Interviewer: The target is a nuclear transport factor 2 family protein from Pseudomonadota: MMMNKQGNFMQANENKQIILNFMQLLGSNQIDKLTAFMHDDLTWIIPQDPKYSTMAGNRNKTQWIELYSSFLAKMPNGARYEVIGITAENDRVALEAESFADTPLGEFHNRYHFLFVFKDGKILTAKEYADSLFMYKFKQKNLDFFVRLIKNKWFK

The starting design is a 77-residue minibinder: SEVIEFFMFFPSISEIILEPSEEGKWRIVRVRSDNPTLEESDVEYIARELTEVYGFDAKMEDTENPNEKLIYIKVEE

In silico complex, binder last:
């Protein structure tokens, strides 16, 4: 690394602005533009227990694009993200945000903390923490509807 | 058959079909993906929830089509 402390401070501020721009585009359903923010070696991390979460796991850039595209496809009006707070130091950006989307199951309104790590002006690592209880309860609405159909069709 | 086209947080699932055909006491749920591959973990999650949370006697089975899996649900009548 060739940068001194002054250069690291300026880089942290630049990284913060990059994330603000990324989050604004994230809500715009412009997937191709999102990949321009991502390092070729991107790892997107959802550190949930895969026993309880189908979203859990580590994904490279291609896998993340596929996941997020599929997720948005189920939201007829897209998604909107609001940044609540953002802090940057060195190559790391910590972000507090909320998402809003209409779905056939009602409003999807989740809350997030992200930790982004940068390399060469691109997002190298993204760790996504979310309100897992909301996600579980929302997923259960879908299963409850499904189970109701099963019971009506095949059980008294 | 009844077709259910919406599943949040099941990114590999395109539709779920409640099949009209029966196999004795077993009823068939067909789970399909349009592209490219149905993830086993998505279907396993549903089968497990049906059993552990909703109390069904349910099991997952593969088909010859990698974009498809079945969930058998036992009825007691």
């Amino acid at each position: 690394m060739m940068m001194n402390k002054q250069g690291n401070f300026m880089q942290a501020n630049e990284n913060k602005q990059i994330i603000l721009n990324f989050m604004q585009l994230l809500g715009s359903n412009q997937i191709d533009k999102l990949t321009a923010f991502m390092h070729d070696d991107l790892t997107w991390i959802i550190p949930q227990d895969p026993k309880y979460s189908t979203m859990a796991g580590n994904r490279n850039k291609t896998q993340w694009i596929e996941l997020y595209s599929s997720f948005l496809a189920k939201m007829p009006n897209g998604a909107r993200y609001e940044v609540i707070g953002i802090t940057a130091e060195n190559d790391r950006v910590a972000l507090e945000a909320e998402s809003f989307a209409d779905t056939p199951l009602g409003e999807f309104h989740n809350r997030y903390h992200f930790l982004f790590v940068f390399k060469d002006g691109k997002i190298l690592t993204a760790k996504e923490y979310a309100d897992s209880l909301f996600m579980y309860k929302f997923k259960q609405k879908n299963l409850d509807f499904f189970v109701r159909l099963i019971k009506n069709k095949w059980f008294k | 058959s009844e077709v259910i086209e919406f599943f949040m947080f099941f990114p590999s699932i395109s539709e779920i079909i409640l099949e009209p055909s029966e196999e004795g006491k077993w009823r068939i749920v067909r789970v399909r993906s349009d592209n490219p591959t149905l993830e086993e973990s998505d279907v396993e999650y549903i089968a497990r929830e049906l059993t552990e949370v909703y109390g069904f006697d349910a099991k997952m089975e593969d088909t010859e089509n990698p974009n498809e899996k079945l969930i058998y649900i036992k009825v007691e009548e």

Where do they meet?

Designer: All structures and binding outcomes here are computed predictions, not measurements. The binder's loop from F7 to P11 lies among target residues including T54, F71, K74, F138 and N142. Its strands and helix cover a largely hydrophobic target stretch from L143 to F155.

Interviewer: Is the first round's mutation, F10D, bad news for binding?

Designer: No, it's predicted to be good news. The loop phenylalanine rests against target T54 and K139. Aspartate instead hydrogen-bonds to T54 and keeps the backbone bond to target K74, suggesting that a polar partner suits the threonine's hydroxyl. F10D joins the running best.

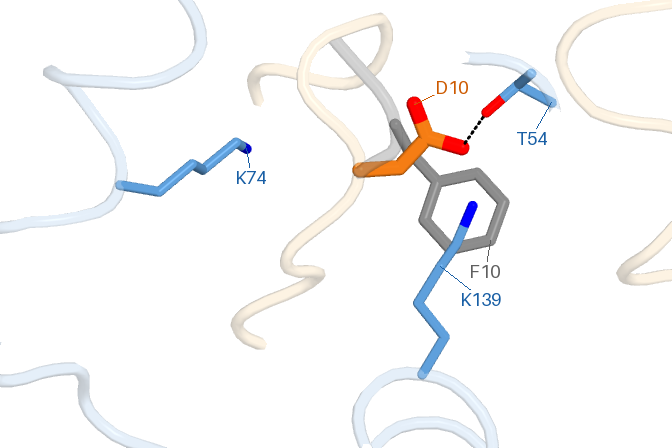
F10D beside target T54, K74 and K139, with the old side chain gray, the new one orange and target residues blue. Only one of the repeated predictions is pictured each time, with dashes for its possible hydrogen bonds; a bond that most other predictions lack is treated as absent in the text.

Interviewer: True or false: S41M would cost the binder some binding.

Designer: True, the predicted loss is large. This helix serine only grazes target T54, and methionine only grazes target P50 and T54. Binder M8 loses its backbone bond to target K74, so the harm may be indirect.

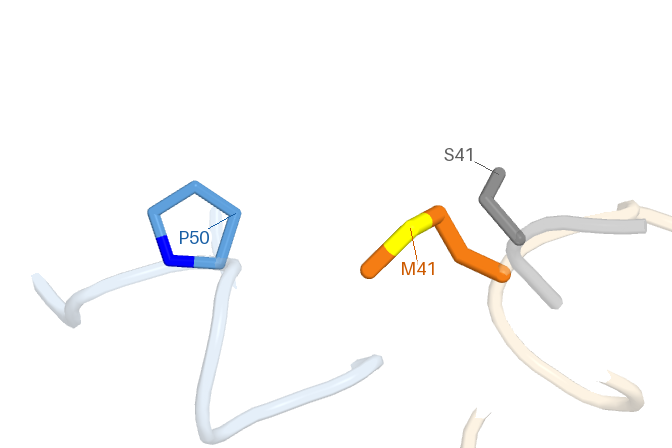
S41M beside target P50.

Interviewer: Is V75P likely to be harmful?

Designer: Yes, predicted binding weakens. The loop valine touches target W154 and F155, whereas proline reaches only F155. Its rigid ring probably fits that aromatic pair less well.

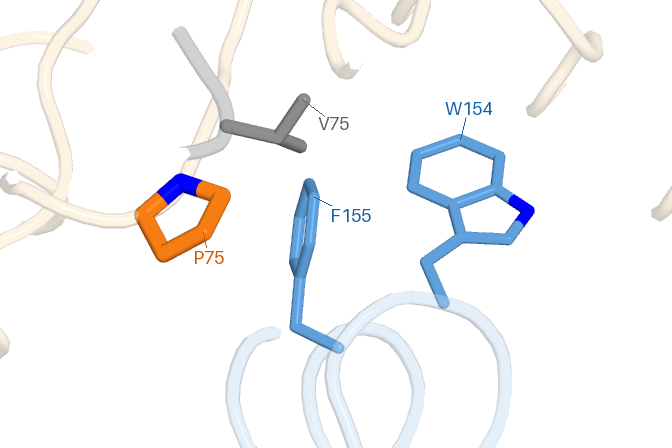
V75P beside target W154 and F155.

Interviewer: Does D10P help or hurt?

Designer: It hurts predicted binding badly. Proline still touches target T54, but the hydrogen bonds to T54 and target K74 disappear. With no polar side chain or backbone NH, it seems ill suited to this loop position. D10 stays.

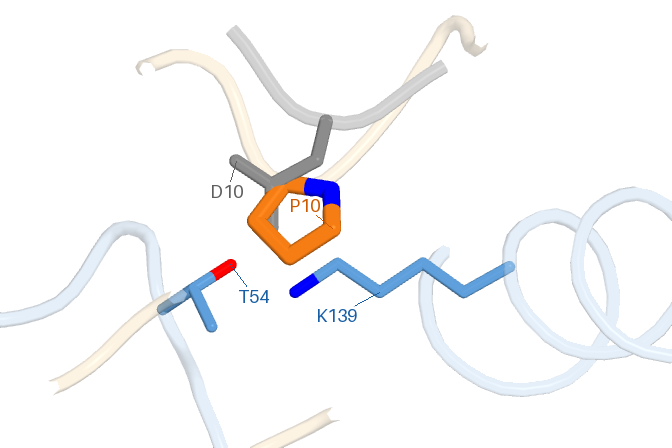
D10P beside target T54 and K139.

Interviewer: Is V29A bad news?

Designer: No, neither good nor bad in the prediction. The strand valine lies against target F146 and W154, which alanine scarcely reaches. Binder L18, L50 and I73 gain contacts with that pair, perhaps compensating.

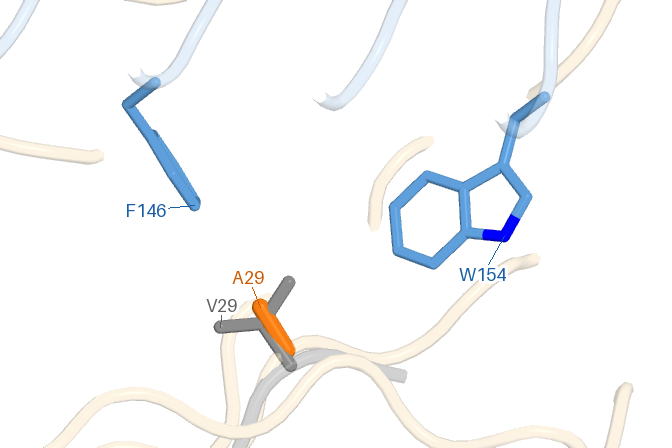
V29A beside target F146 and W154.

Interviewer: True or false: F7M would weaken binding.

Designer: True, modelled binding drops. Methionine keeps the loop's contacts with target K74 and P104 and its backbone bond to target N142, but misses target L105. A broad ring may fill this spot better than a flexible chain.

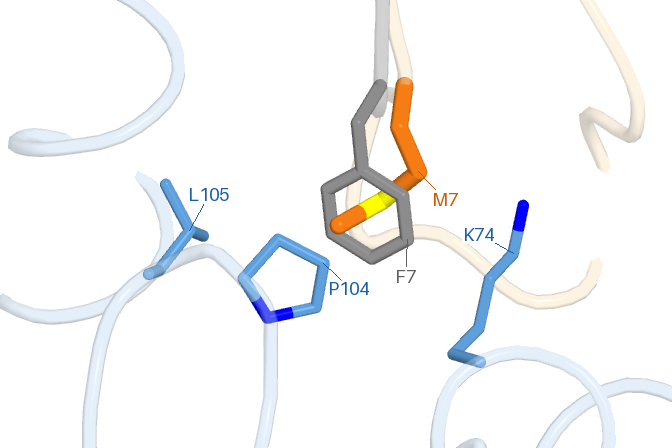
F7M beside target K74, P104 and L105.

Interviewer: Is F56L likely to do harm?

Designer: No, it's predicted to be neutral. The loop phenylalanine spans target V147, I150, K151 and F155, while leucine keeps only F155. The ring's extra reach appears dispensable.

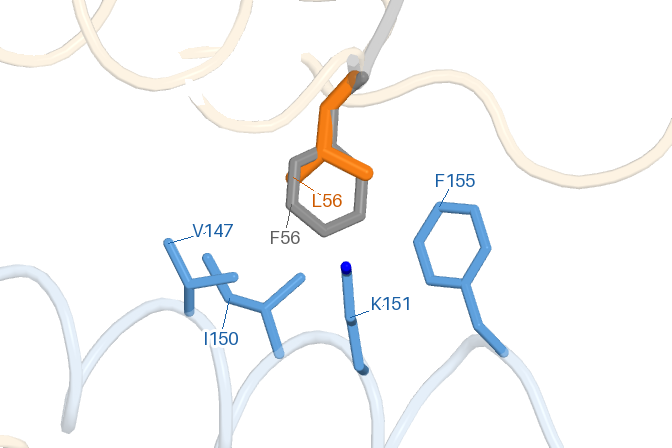
F56L beside target V147, I150, K151 and F155.

Interviewer: Does F7Y help or hurt?

Designer: It helps predicted binding. Tyrosine preserves the packing against target K74, P104 and L105 and the backbone bond to target N142. Its hydroxyl adds a hydrogen bond to K74's backbone, which plausibly explains the gain. The running best now carries F7Y+F10D.

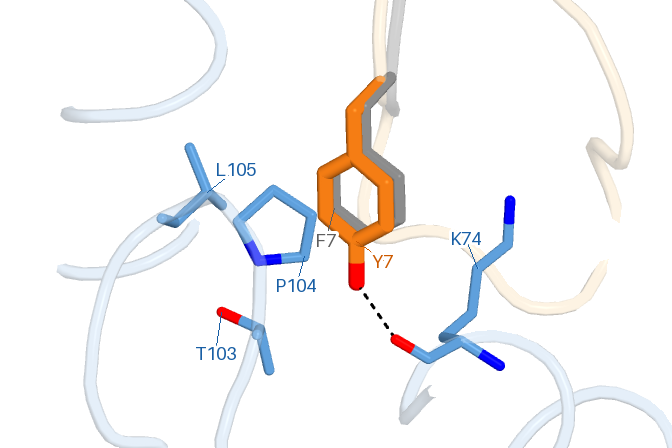
F7Y beside target K74, T103, P104 and L105.

Interviewer: In the next round, is R27Y bad news?

Designer: Yes, it's bad news for modelled binding. The strand arginine leans on target W154. Tyrosine does too, adding a hydrogen bond to its backbone and contact with target F155. However, binder V29 loses W154 and binder V75 loses F155, so the ring may gain at its neighbours' expense.

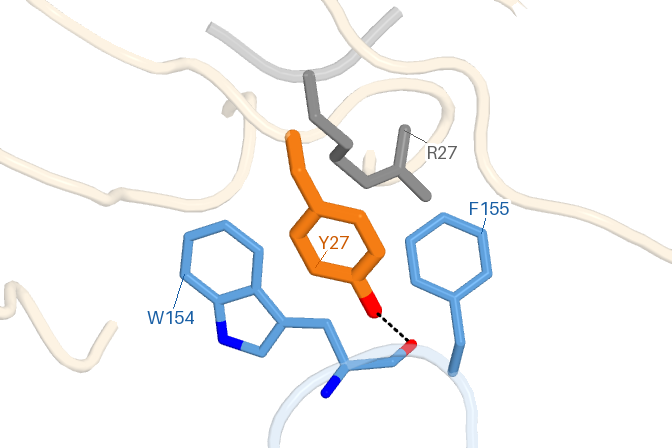
R27Y beside target W154 and F155.

Interviewer: True or false: S14T would cost some binding.

Designer: False; predicted binding is retained. Serine and threonine both just brush target K74 from this strand, so the added methyl seems to matter little. The running best keeps serine.

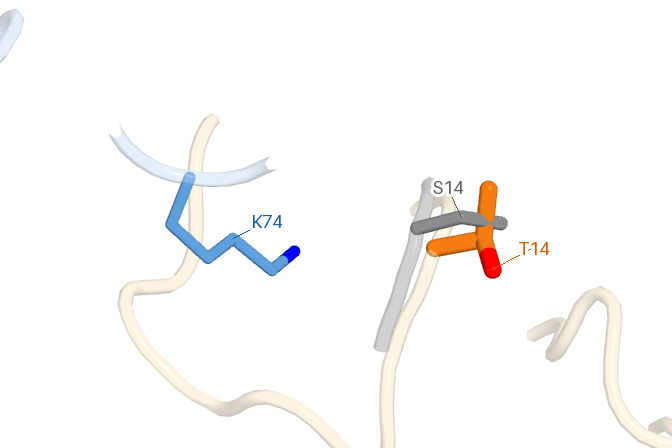
S14T beside target K74.

Interviewer: Is V29F likely to be harmful?

Designer: Yes, it's expected to be. Phenylalanine adds target I150 to valine's partners, F146 and W154, but binder I4, F6 and Y7 each lose some packing. Since alanine is tolerated, too much bulk is a plausible cause.

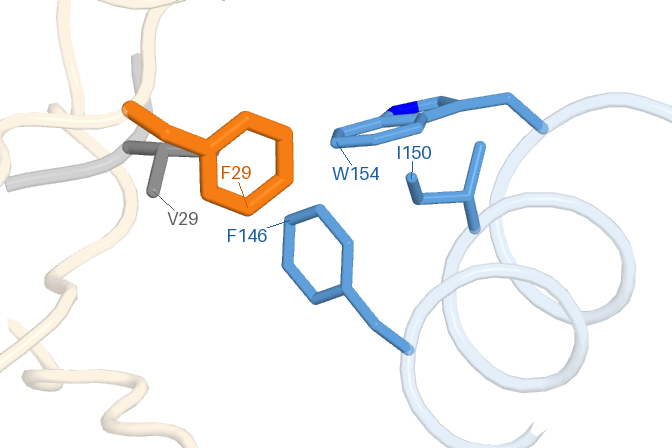
V29F beside target F146, I150 and W154.

Interviewer: Does I4V help or hurt?

Designer: Neither, according to the prediction. Both branched side chains reach target L149 and K153 from the first strand, so isoleucine's extra carbon looks unnecessary. The mutation isn't carried forward.

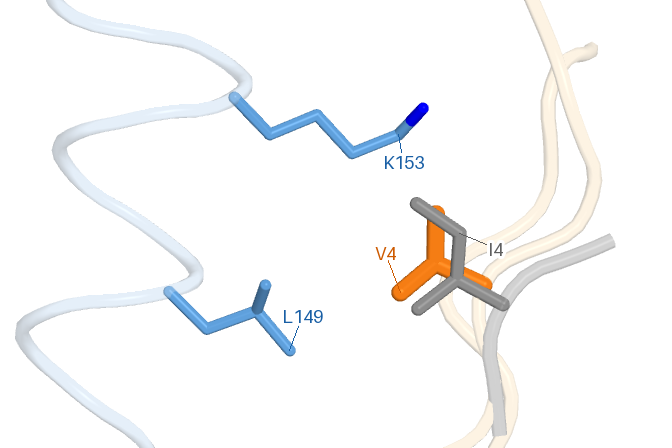
I4V beside target L149 and K153.

Interviewer: Is S14Y bad news for the binder?

Designer: Yes, very bad news for predicted binding. Serine skims target K74, while tyrosine finds no stable partner, and binder F6 loses target F145 and L149. Unlike threonine, the large ring may disturb how the binder sits.

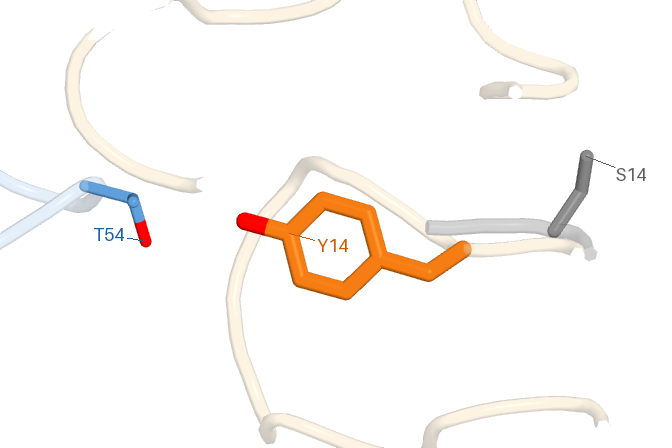
S14Y near target T54, with the old binder laid onto the new pose.

Interviewer: True or false: P11D would sacrifice some binding.

Designer: True, computed binding falls. The loop proline nestles among target M55, L67, S70 and F71. Aspartate hydrogen-bonds to target T54 but retains only L67 from that group. A charge probably suits this mostly nonpolar patch poorly.

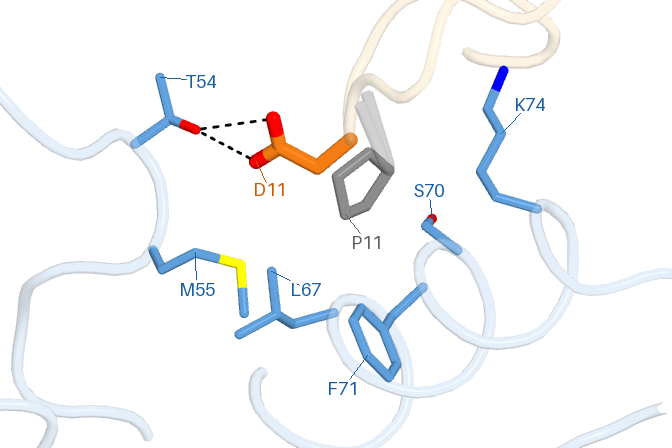
P11D beside target T54, M55, L67, S70, F71 and K74.

Interviewer: Is I16P likely to harm binding?

Designer: Yes, severely, in the prediction. Isoleucine sits against target F146, whereas proline has no lasting contact, and the binder shifts position. Proline lacks the backbone NH used in strand pairing, so it may distort the sheet.

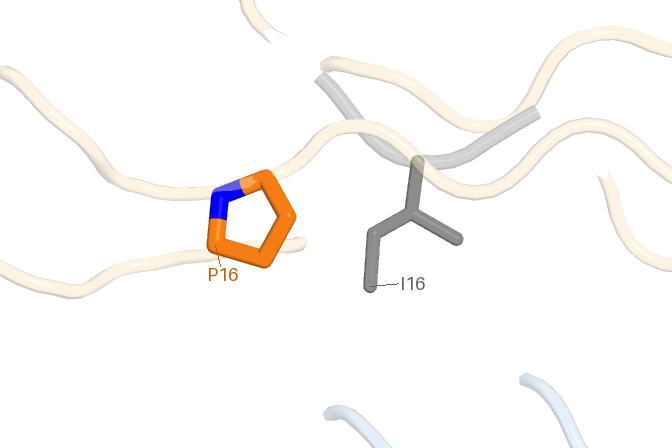
I16P, with the old binder laid onto the new pose.

Interviewer: Does F6N help or hurt?

Designer: It hurts modelled binding greatly. In the running best, this strand phenylalanine fits against target N142, F145, F146 and L149. Asparagine merely grazes target K74, and binder Y7 loses its hydrogen bond to K74's backbone. A small polar group apparently cannot replace the ring's hydrophobic packing.

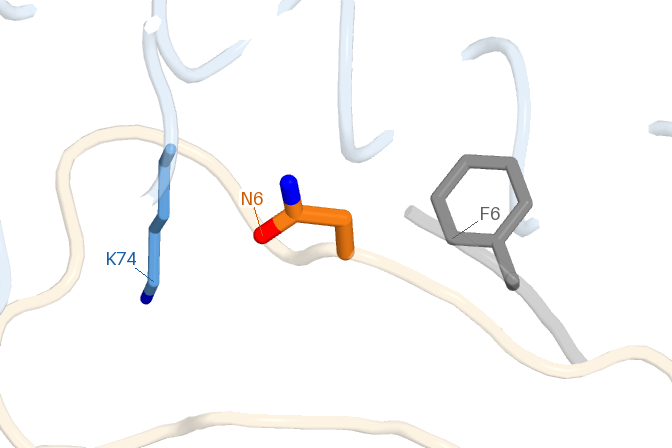
F6N near target K74, with the old binder laid onto the new pose.

Interviewer: Is F56Y bad news?

Designer: No, predicted binding is about the same. Like leucine, tyrosine keeps target F155 and gives up V147, I150 and K151, again suggesting that those target contacts are optional for this position.

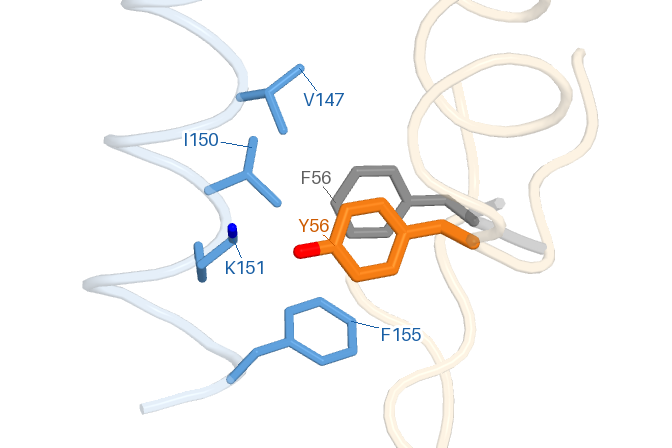
F56Y beside target V147, I150, K151 and F155.

Interviewer: True or false: E19K would cost the binder some binding.

Designer: False; binding is expected to hold. Either loop residue hardly meets target W154, so the charge reversal is probably too peripheral to matter.

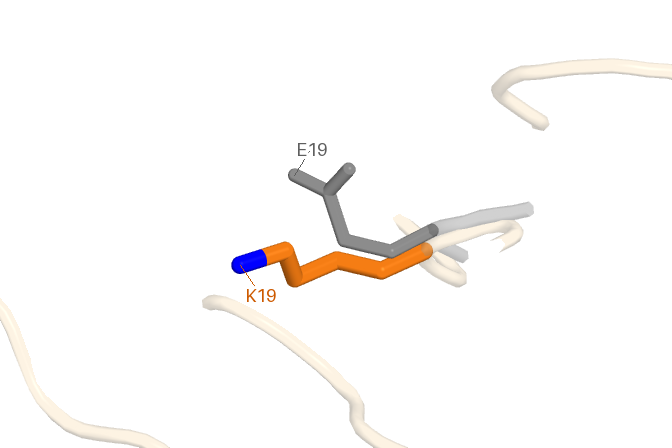
E19K on the binder.

Interviewer: Which design is best overall?

Designer: The one carrying F7Y+F10D, predicted to bind far better than the start, with a confidently modelled interface: SEVIEFYMFDPSISEIILEPSEEGKWRIVRVRSDNPTLEESDVEYIARELTEVYGFDAKMEDTENPNEKLIYIKVEE

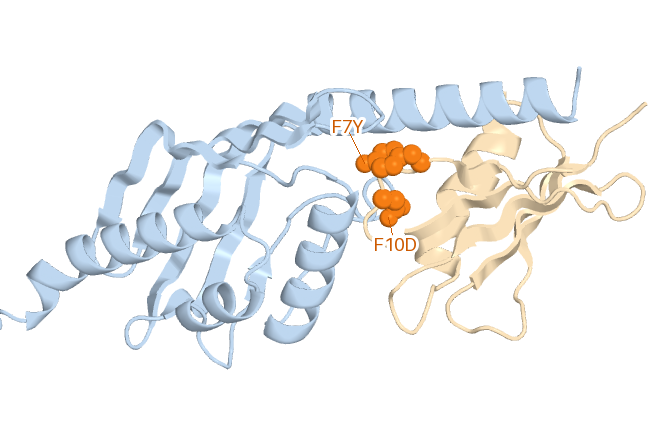
The whole final complex, with the target pale blue, the binder pale orange and the side chains of F7Y+F10D as orange spheres.

Interviewer: What does this target want from a binder?

Designer: The predictions favor a loop that combines hydrophobic packing with well-placed hydrogen bonds. That means tyrosine at binder position 7, bonding to target K74's backbone, aspartate at 10 near target T54, and proline at 11 against target M55, L67 and F71. Binder M8 and F9 add packing and backbone bonds, though no mutation tests them.

On the strands, they favor an aromatic ring at binder position 6 and a strand-friendly hydrophobic residue at 16, both against target F146. Around target W154, they favor keeping binder R27 and V75, with a small side chain at 29. Binder positions 4, 19 and 56 tolerate the substitutions tried.

They disfavor proline at binder positions 10, 16 and 75, bulky rings at 14, 27 and 29, methionine at 7 and 41, asparagine at 6 and aspartate at 11. A new hydrogen bond looks most useful when the surrounding packing survives.